The starting design is a 63-residue minibinder that rests two of its helices against a helix of the target, a putative restriction endonuclease domain-containing protein from Verrucomicrobiota.

Target sequence: MIDLLNQPGFQKRVIPLSVKAWHQMIAKGLAPERAELIRGVIVEKMPKSILHIKLAGRLFILLLEALGGSFWVRKEDPLSLEDSEPEPDLSVIEGREEEFNSHPSTAKLVVEVSVSTLAEDRALAPIYAEAGVEEYWIINGRERCLEVFRKPGTSGYEIQETHSAGQTLLCAALPGVSVDVSALFQGLPEAEA

Starting design: MTLRELASQFANLLLAPANDDSEEAVFERFLRAASGLLPGRTREEYRRVFQETLADVRRAAAQ

The two are predicted to dock like this:
């Protein structure tokens, strides 16, 4: 099965599932419970470690406290993009929640916390860039650092930086939001092997 | 997001070993967020929800 899916000629014949069709499957109870649509493929969501949960929770509160009522801070909520509907750990939308009648199609900031999914989260960067997500953060739980992507373009982000212990990440997309890297990880367990 | 869900996020701060914040300090942070996002209750009503939620979170953590 995997060897077939890796063949370039076969991959060109795969018909991706549209976001509209995905929504119809959900409405009819035909969708798996813990899945998201990525480039037209239904992908099962990975279980979350305690380290993941604690990092996401800390960042959620940090964003809530730093941002005023003109921003909508979301946790594990979908973004409806052109060919994907990811459910990022966090997203920050300009505007109030009551202004939206459907899932947002972009964001000021998206955050993914990575403990066992780093390669996958890095591969999401072009998808968020295509949607015009101004800034994308990967919280690298294993290396205890933050990977930052800025200036979205058609081929991905133009800027990529890494912030480690002793540094403070300033969010370019959201003035007034900053993350002290050492403080974010303080008292949290190491990632399990 | 419901008020109990928001309260749970703040209450979890009191379970972290390295958290120096008092219960009252964390409640005040919760109150500021809740007043803006989920308005319409008195301070006393927000405190009741927070305290009930904290008790639940502590009970779950003890198991």

From the binder's first helix, Gln9, Phe10 and Leu13 gather around target Ile61, while Gln9 and the terminal Met1 lie against target Phe60. From the second helix, Arg29 forms a salt bridge with target Glu65, and Leu37 meets target Leu64.

All structures here are models, and the binding effects estimated from them have not been tested by experiment. Each variant is built on, and compared with, the best design so far, called the working design.

## Variant 1: p.Ala18Gly

Ala18, in a binder loop, grazes target Gln186 and Gly187. The swap is predicted to be deleterious and is dropped. The binder can no longer be placed reliably, perhaps because glycine loosens the loop.

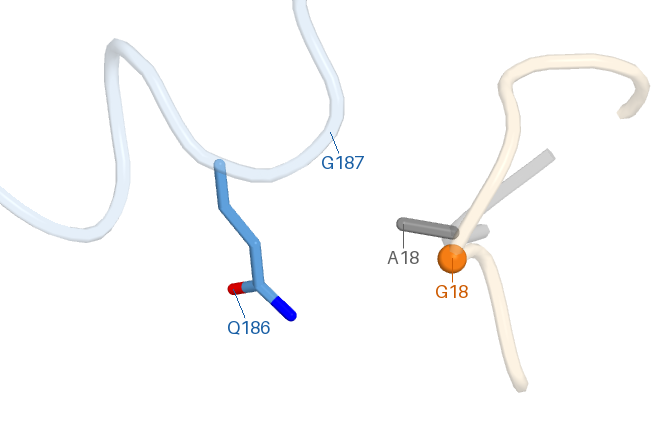
The p.Ala18Gly swap near target Gln186 and Gly187; close-ups show the old side chain in gray, the new in orange and target residues in blue. These views use one predicted model apiece and draw its polar contacts as dashes; the text follows the consensus of the predictions, so the two can differ.

## Variant 2: p.Phe10Ser

Phe10, on the first helix, presses against target Ile61. The calculation strongly disfavors serine, so phenylalanine stays. No dependable complex emerges, probably because a small polar side chain leaves Ile61 uncovered.

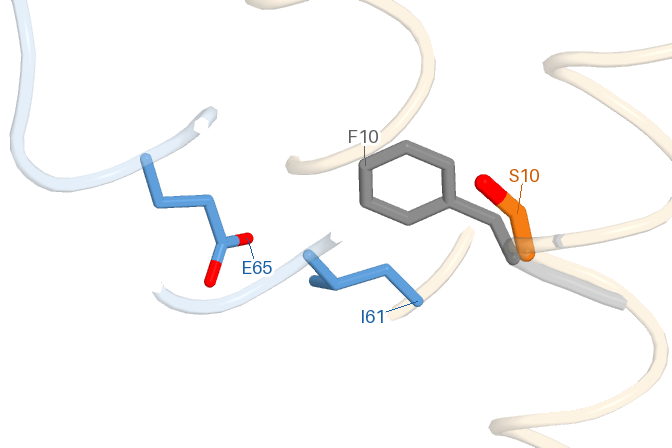
The p.Phe10Ser swap, overlaid on the earlier pose, with target Ile61 and Glu65.

## Variant 3: p.Phe10Leu

The same ring on target Ile61 now becomes an aliphatic side chain. This is predicted to be highly deleterious and is discarded. Docking is again uncertain, suggesting that hydrophobicity alone cannot replace the ring's size and flat shape.

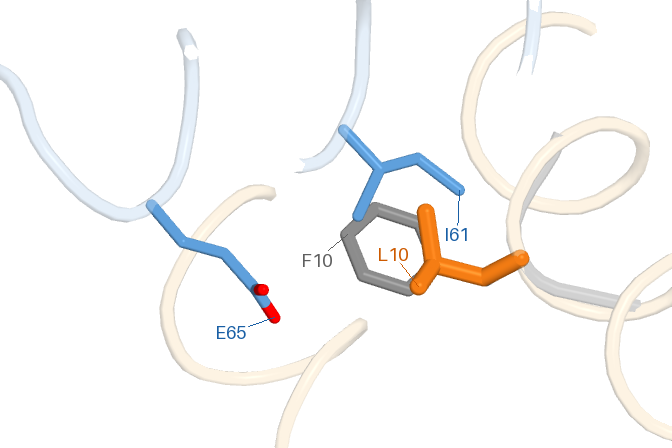
Target Ile61 and Glu65 beside p.Phe10Leu, superimposed on the earlier pose.

## Variant 4: p.Arg29Ile

Arg29, on the second helix, pairs with target Glu65. Isoleucine is heavily disfavored by the calculation, and arginine remains. The model finds no convincing placement, plausibly because a short nonpolar side chain cannot form the salt bridge.

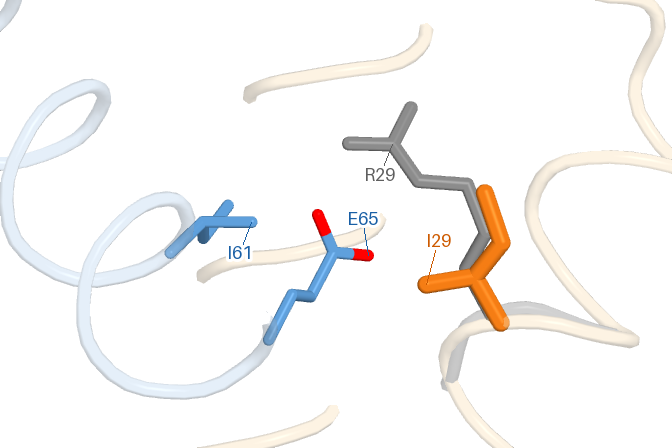
The p.Arg29Ile swap, set on the earlier pose, near target Ile61 and Glu65.

## Variant 5: p.Ala33Val

Ala33, one turn along from Arg29, has no consistent target contact. The swap is predicted to be beneficial and enters the working design. Valine nestles against target Leu64 and Glu65, and binder Phe10 now also reaches Glu65. The two extra methyl groups probably fill a gap between the helices.

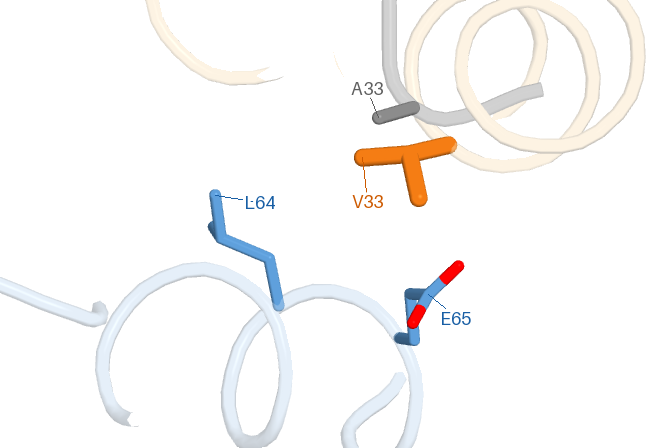
The p.Ala33Val swap with target Leu64 and Glu65.

## Variant 6: p.Phe10Leu, p.Val33Phe, p.Leu37Phe

Phe10 contacts target Ile61 and Glu65, Val33 meets target Leu64 and Glu65, and Leu37 now only brushes Leu64. The calculation strongly disfavors the trio, which is dropped. No reliable complex results. Leucine at position 10 could suffice, given variant 3, so the two new rings cannot be judged.

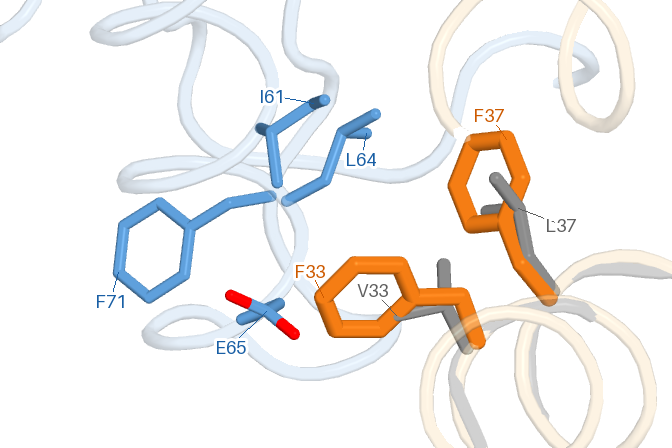
The p.Val33Phe and p.Leu37Phe swaps, overlaid on the earlier pose, with target Ile61, Leu64, Glu65 and Phe71.

## Variant 7: p.Gln9Ile

Gln9, on the first helix, lies across target Phe60 and Ile61. The predicted effect is severely deleterious, so glutamine stays. Isoleucine touches the same two residues, and the contacts do not explain the loss.

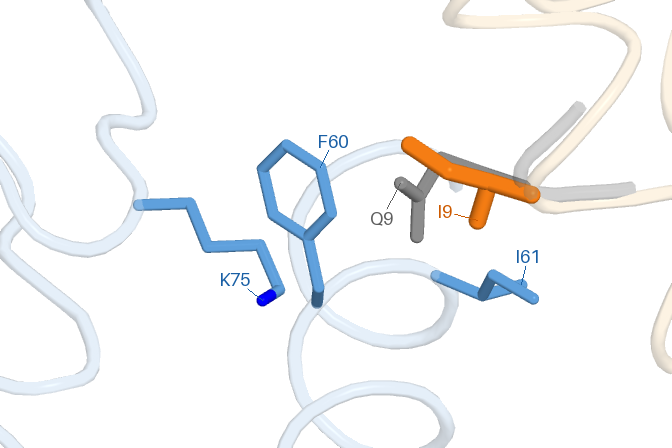
The p.Gln9Ile swap with target Phe60, Ile61 and Lys75.

## Variant 8: p.Phe10Leu

This single swap returns with Val33 present and Phe10 touching both target Ile61 and Glu65. Once more the calculation strongly disfavors it, and it is not kept. The binder's position becomes uncertain, so the added valine apparently cannot make up for the ring.

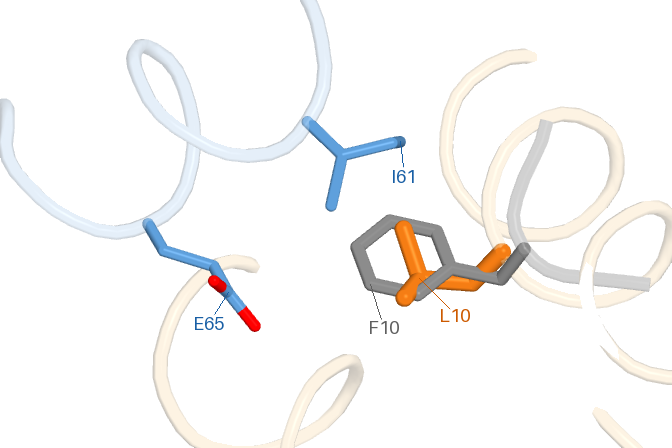
Target Ile61 and Glu65 alongside p.Phe10Leu.

## Variant 9: p.Leu37Lys

Leu37, on the second helix, makes only glancing contact with target Leu64. Lysine is predicted to be neutral, and the working design keeps leucine. The new side chain lies along Leu64 and hydrogen-bonds to the backbone of target Gly68 and Phe71. The cost of stripping water from its charge may offset those bonds.

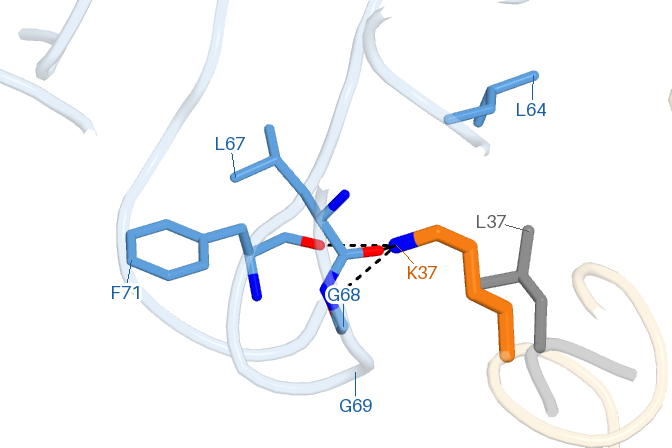
The p.Leu37Lys swap with target Leu64, Leu67, Gly68, Gly69 and Phe71.

## Variant 10: p.Ala7Leu, p.Ala18Gly, p.Arg32Phe

The binder's helical Ala7 and Arg32 have no lasting target contacts, while Ala18 skims target Arg58, Gln186 and Gly187. Together the swaps are predicted to be highly deleterious, and none is kept. The model settles on no clear arrangement. Glycine, already disfavored alone, may contribute, but the other two effects cannot be separated.

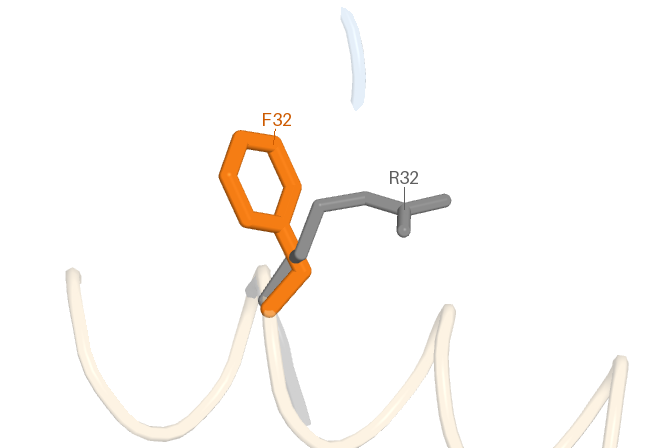
The p.Arg32Phe swap, overlaid on the earlier pose, with no target residue near enough to draw.

## Variant 11: p.Arg29Asn

Arg29 still bridges to target Glu65. The calculation heavily disfavors asparagine, leaving the working design unchanged. Placement is unreliable, as with isoleucine, which suggests that polarity is no substitute for arginine's charge and reach.

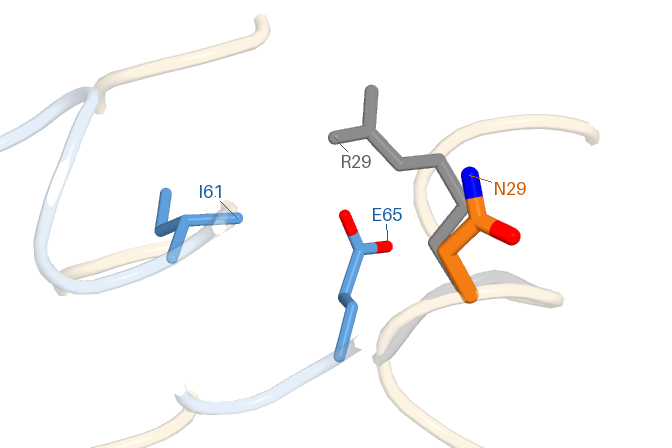
Target Ile61 and Glu65 near p.Arg29Asn, superimposed on the earlier pose.

## Variant 12: p.Phe10Gly, p.Val33Lys, p.Leu37Met

Between them, Phe10 and Val33 cover target Ile61, Leu64 and Glu65, with Leu37 lightly touching Leu64. This set is predicted to be severely deleterious and is discarded. No trustworthy complex forms in the model. Losing the ring is a likely cause, though glycine may also weaken the helix and the other swaps may contribute.

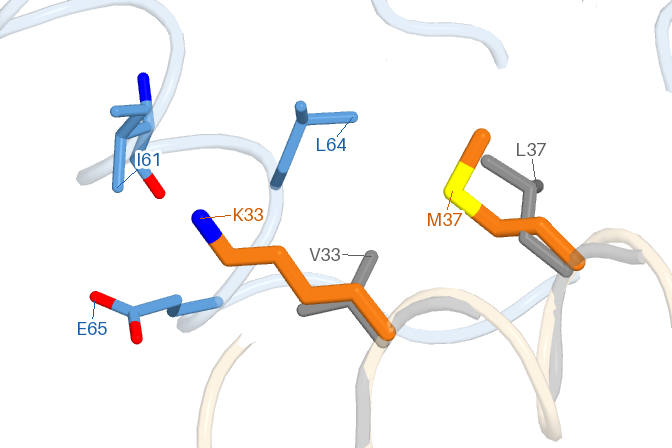
The p.Val33Lys and p.Leu37Met swaps, set on the earlier pose, with target Ile61, Leu64 and Glu65.

## Variant 13: p.Gln9Glu

Gln9, against target Phe60 and Ile61, exchanges its amide for a carboxylate. The calculation favors the swap, and it is carried forward. Glutamate keeps the Phe60 contact and forms a salt bridge with target Lys75. The gain probably comes from adding a complementary charge with little change in shape.

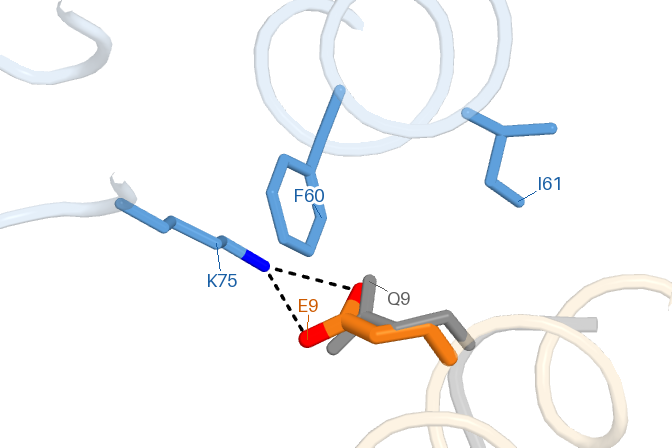
The p.Gln9Glu swap with target Phe60, Ile61 and Lys75.

## Variant 14: p.Val33Ile

Val33 sits on target Leu64 and Glu65. Adding one carbon is predicted to be neutral, so valine stays. Isoleucine meets the same residues, but binder Phe10 loses contact with Glu65, and binder Met1 loses a backbone hydrogen bond to target Glu97. The extra bulk seems to be accommodated without net benefit.

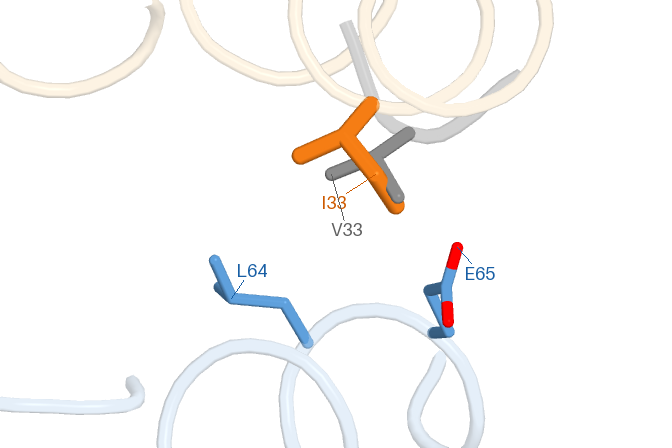
Target Leu64 and Glu65 beside p.Val33Ile.

## Variant 15: p.Leu6Tyr, p.Glu9Asp, p.Leu13Glu

On the first helix, Leu6 grazes target Leu64, Glu9 engages target Phe60 and Lys75, and Leu13 covers target Ile61. The combination is strongly disfavored by the calculation and is dropped. Its docking is uncertain. Aspartate may fall short of Lys75, or a charge may suit Ile61 poorly, but no swap is tested alone.

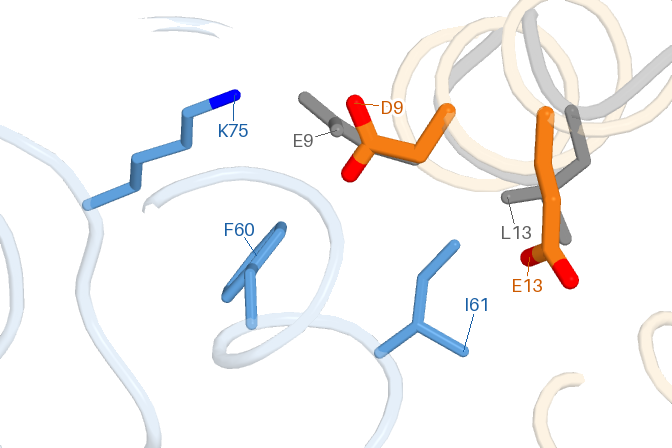
The p.Glu9Asp and p.Leu13Glu swaps, overlaid on the earlier pose, with target Phe60, Ile61 and Lys75.

## Variant 16: p.Ala16Asp

Ala16, in the loop after the first helix, makes no regular contact with the target. Aspartate is predicted to be beneficial and joins the working design. It forms a salt bridge with target Arg58, probably anchoring the loop and extending the interface.

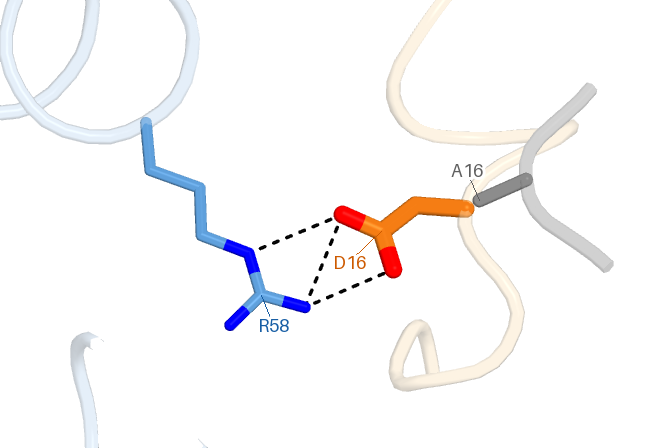
The p.Ala16Asp swap with target Arg58.

## Variant 17: p.Leu6Trp, p.Phe10Tyr, p.Arg29Lys

Leu6 brushes target Leu64, Phe10 rests on target Ile61 and Glu65, and Arg29 pairs with Glu65. The predicted effect is highly deleterious, and the set is not adopted. The binder lacks a dependable placement. Tryptophan may crowd the interface, or lysine may miss arginine's hydrogen-bonding geometry, but the cause is unresolved.

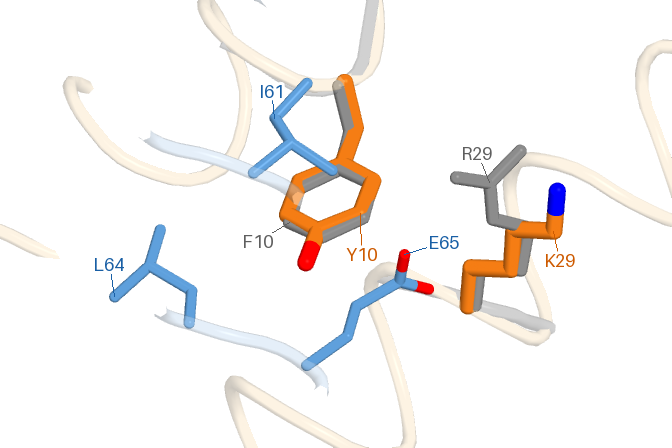
The p.Phe10Tyr and p.Arg29Lys swaps, superimposed on the earlier pose, with target Ile61, Leu64 and Glu65.

## Variant 18: p.Phe10Tyr, p.Pro17Ala, p.Leu37Arg

Phe10 lies against target Ile61 and Glu65, the binder's loop residue Pro17 skims target Lys54, and Leu37 lightly touches target Leu64 and Gly69. The calculation favors this set, and all three swaps are kept.

Tyr10 preserves the ring's contacts and adds a hydrogen bond to Glu65, while Ala17 has no steady partner. Arg37 runs along Leu64 and hydrogen-bonds to the backbone of target Leu67, Gly68 and Phe71. These bonds may explain the gain, although no single swap can be credited, and lysine makes similar bonds at position 37 without benefit. Tyrosine alone now seems unlikely to explain variant 17.

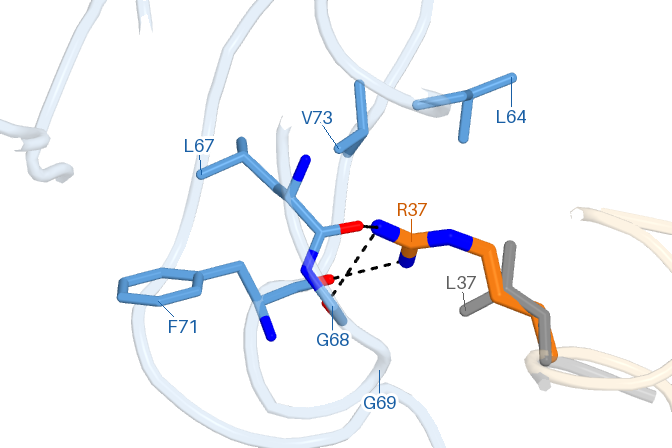
The p.Leu37Arg swap with target Leu64, Leu67, Gly68, Gly69, Phe71 and Val73.

## The resulting design and the target's preferences

Variant 18 is the best overall, carrying p.Gln9Glu, p.Phe10Tyr, p.Ala16Asp, p.Pro17Ala, p.Ala33Val and p.Leu37Arg. The calculation strongly favors it over the start and models its interface with confidence.

Final design: MTLRELASEYANLLLDAANDDSEEAVFERFLRVASGRLPGRTREEYRRVFQETLADVRRAAAQ

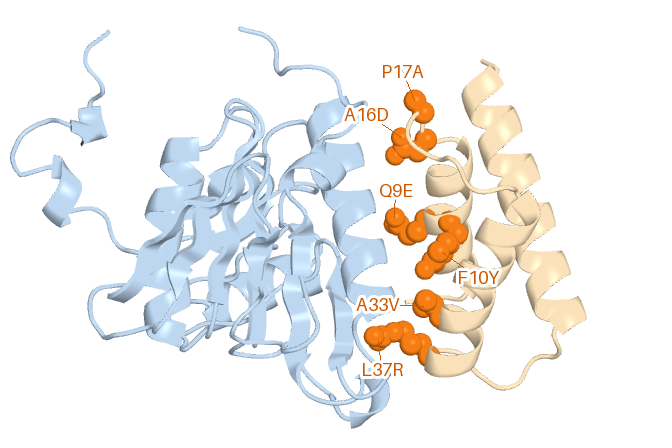
The final complex, with the target in pale blue, the binder in pale orange and side chains that differ from the start as orange spheres.

The predictions favor a binder that covers the target's hydrophobic Phe60, Ile61 and Leu64. An aromatic ring at binder position 10 appears central, supported by valine or isoleucine at 33. Met1 and Leu13 complete the cover, though neither is varied alone.

Around this patch, they favor complementary charges: binder Glu9 for target Lys75, Asp16 for target Arg58, and Arg29 for target Glu65. Position 37 accepts a long basic side chain that reaches the target's backbone, although its separate benefit is unproven.

The calculations argue against small or aliphatic replacements for the ring at 10, shorter uncharged residues at 29, isoleucine at 9 and glycine at 18.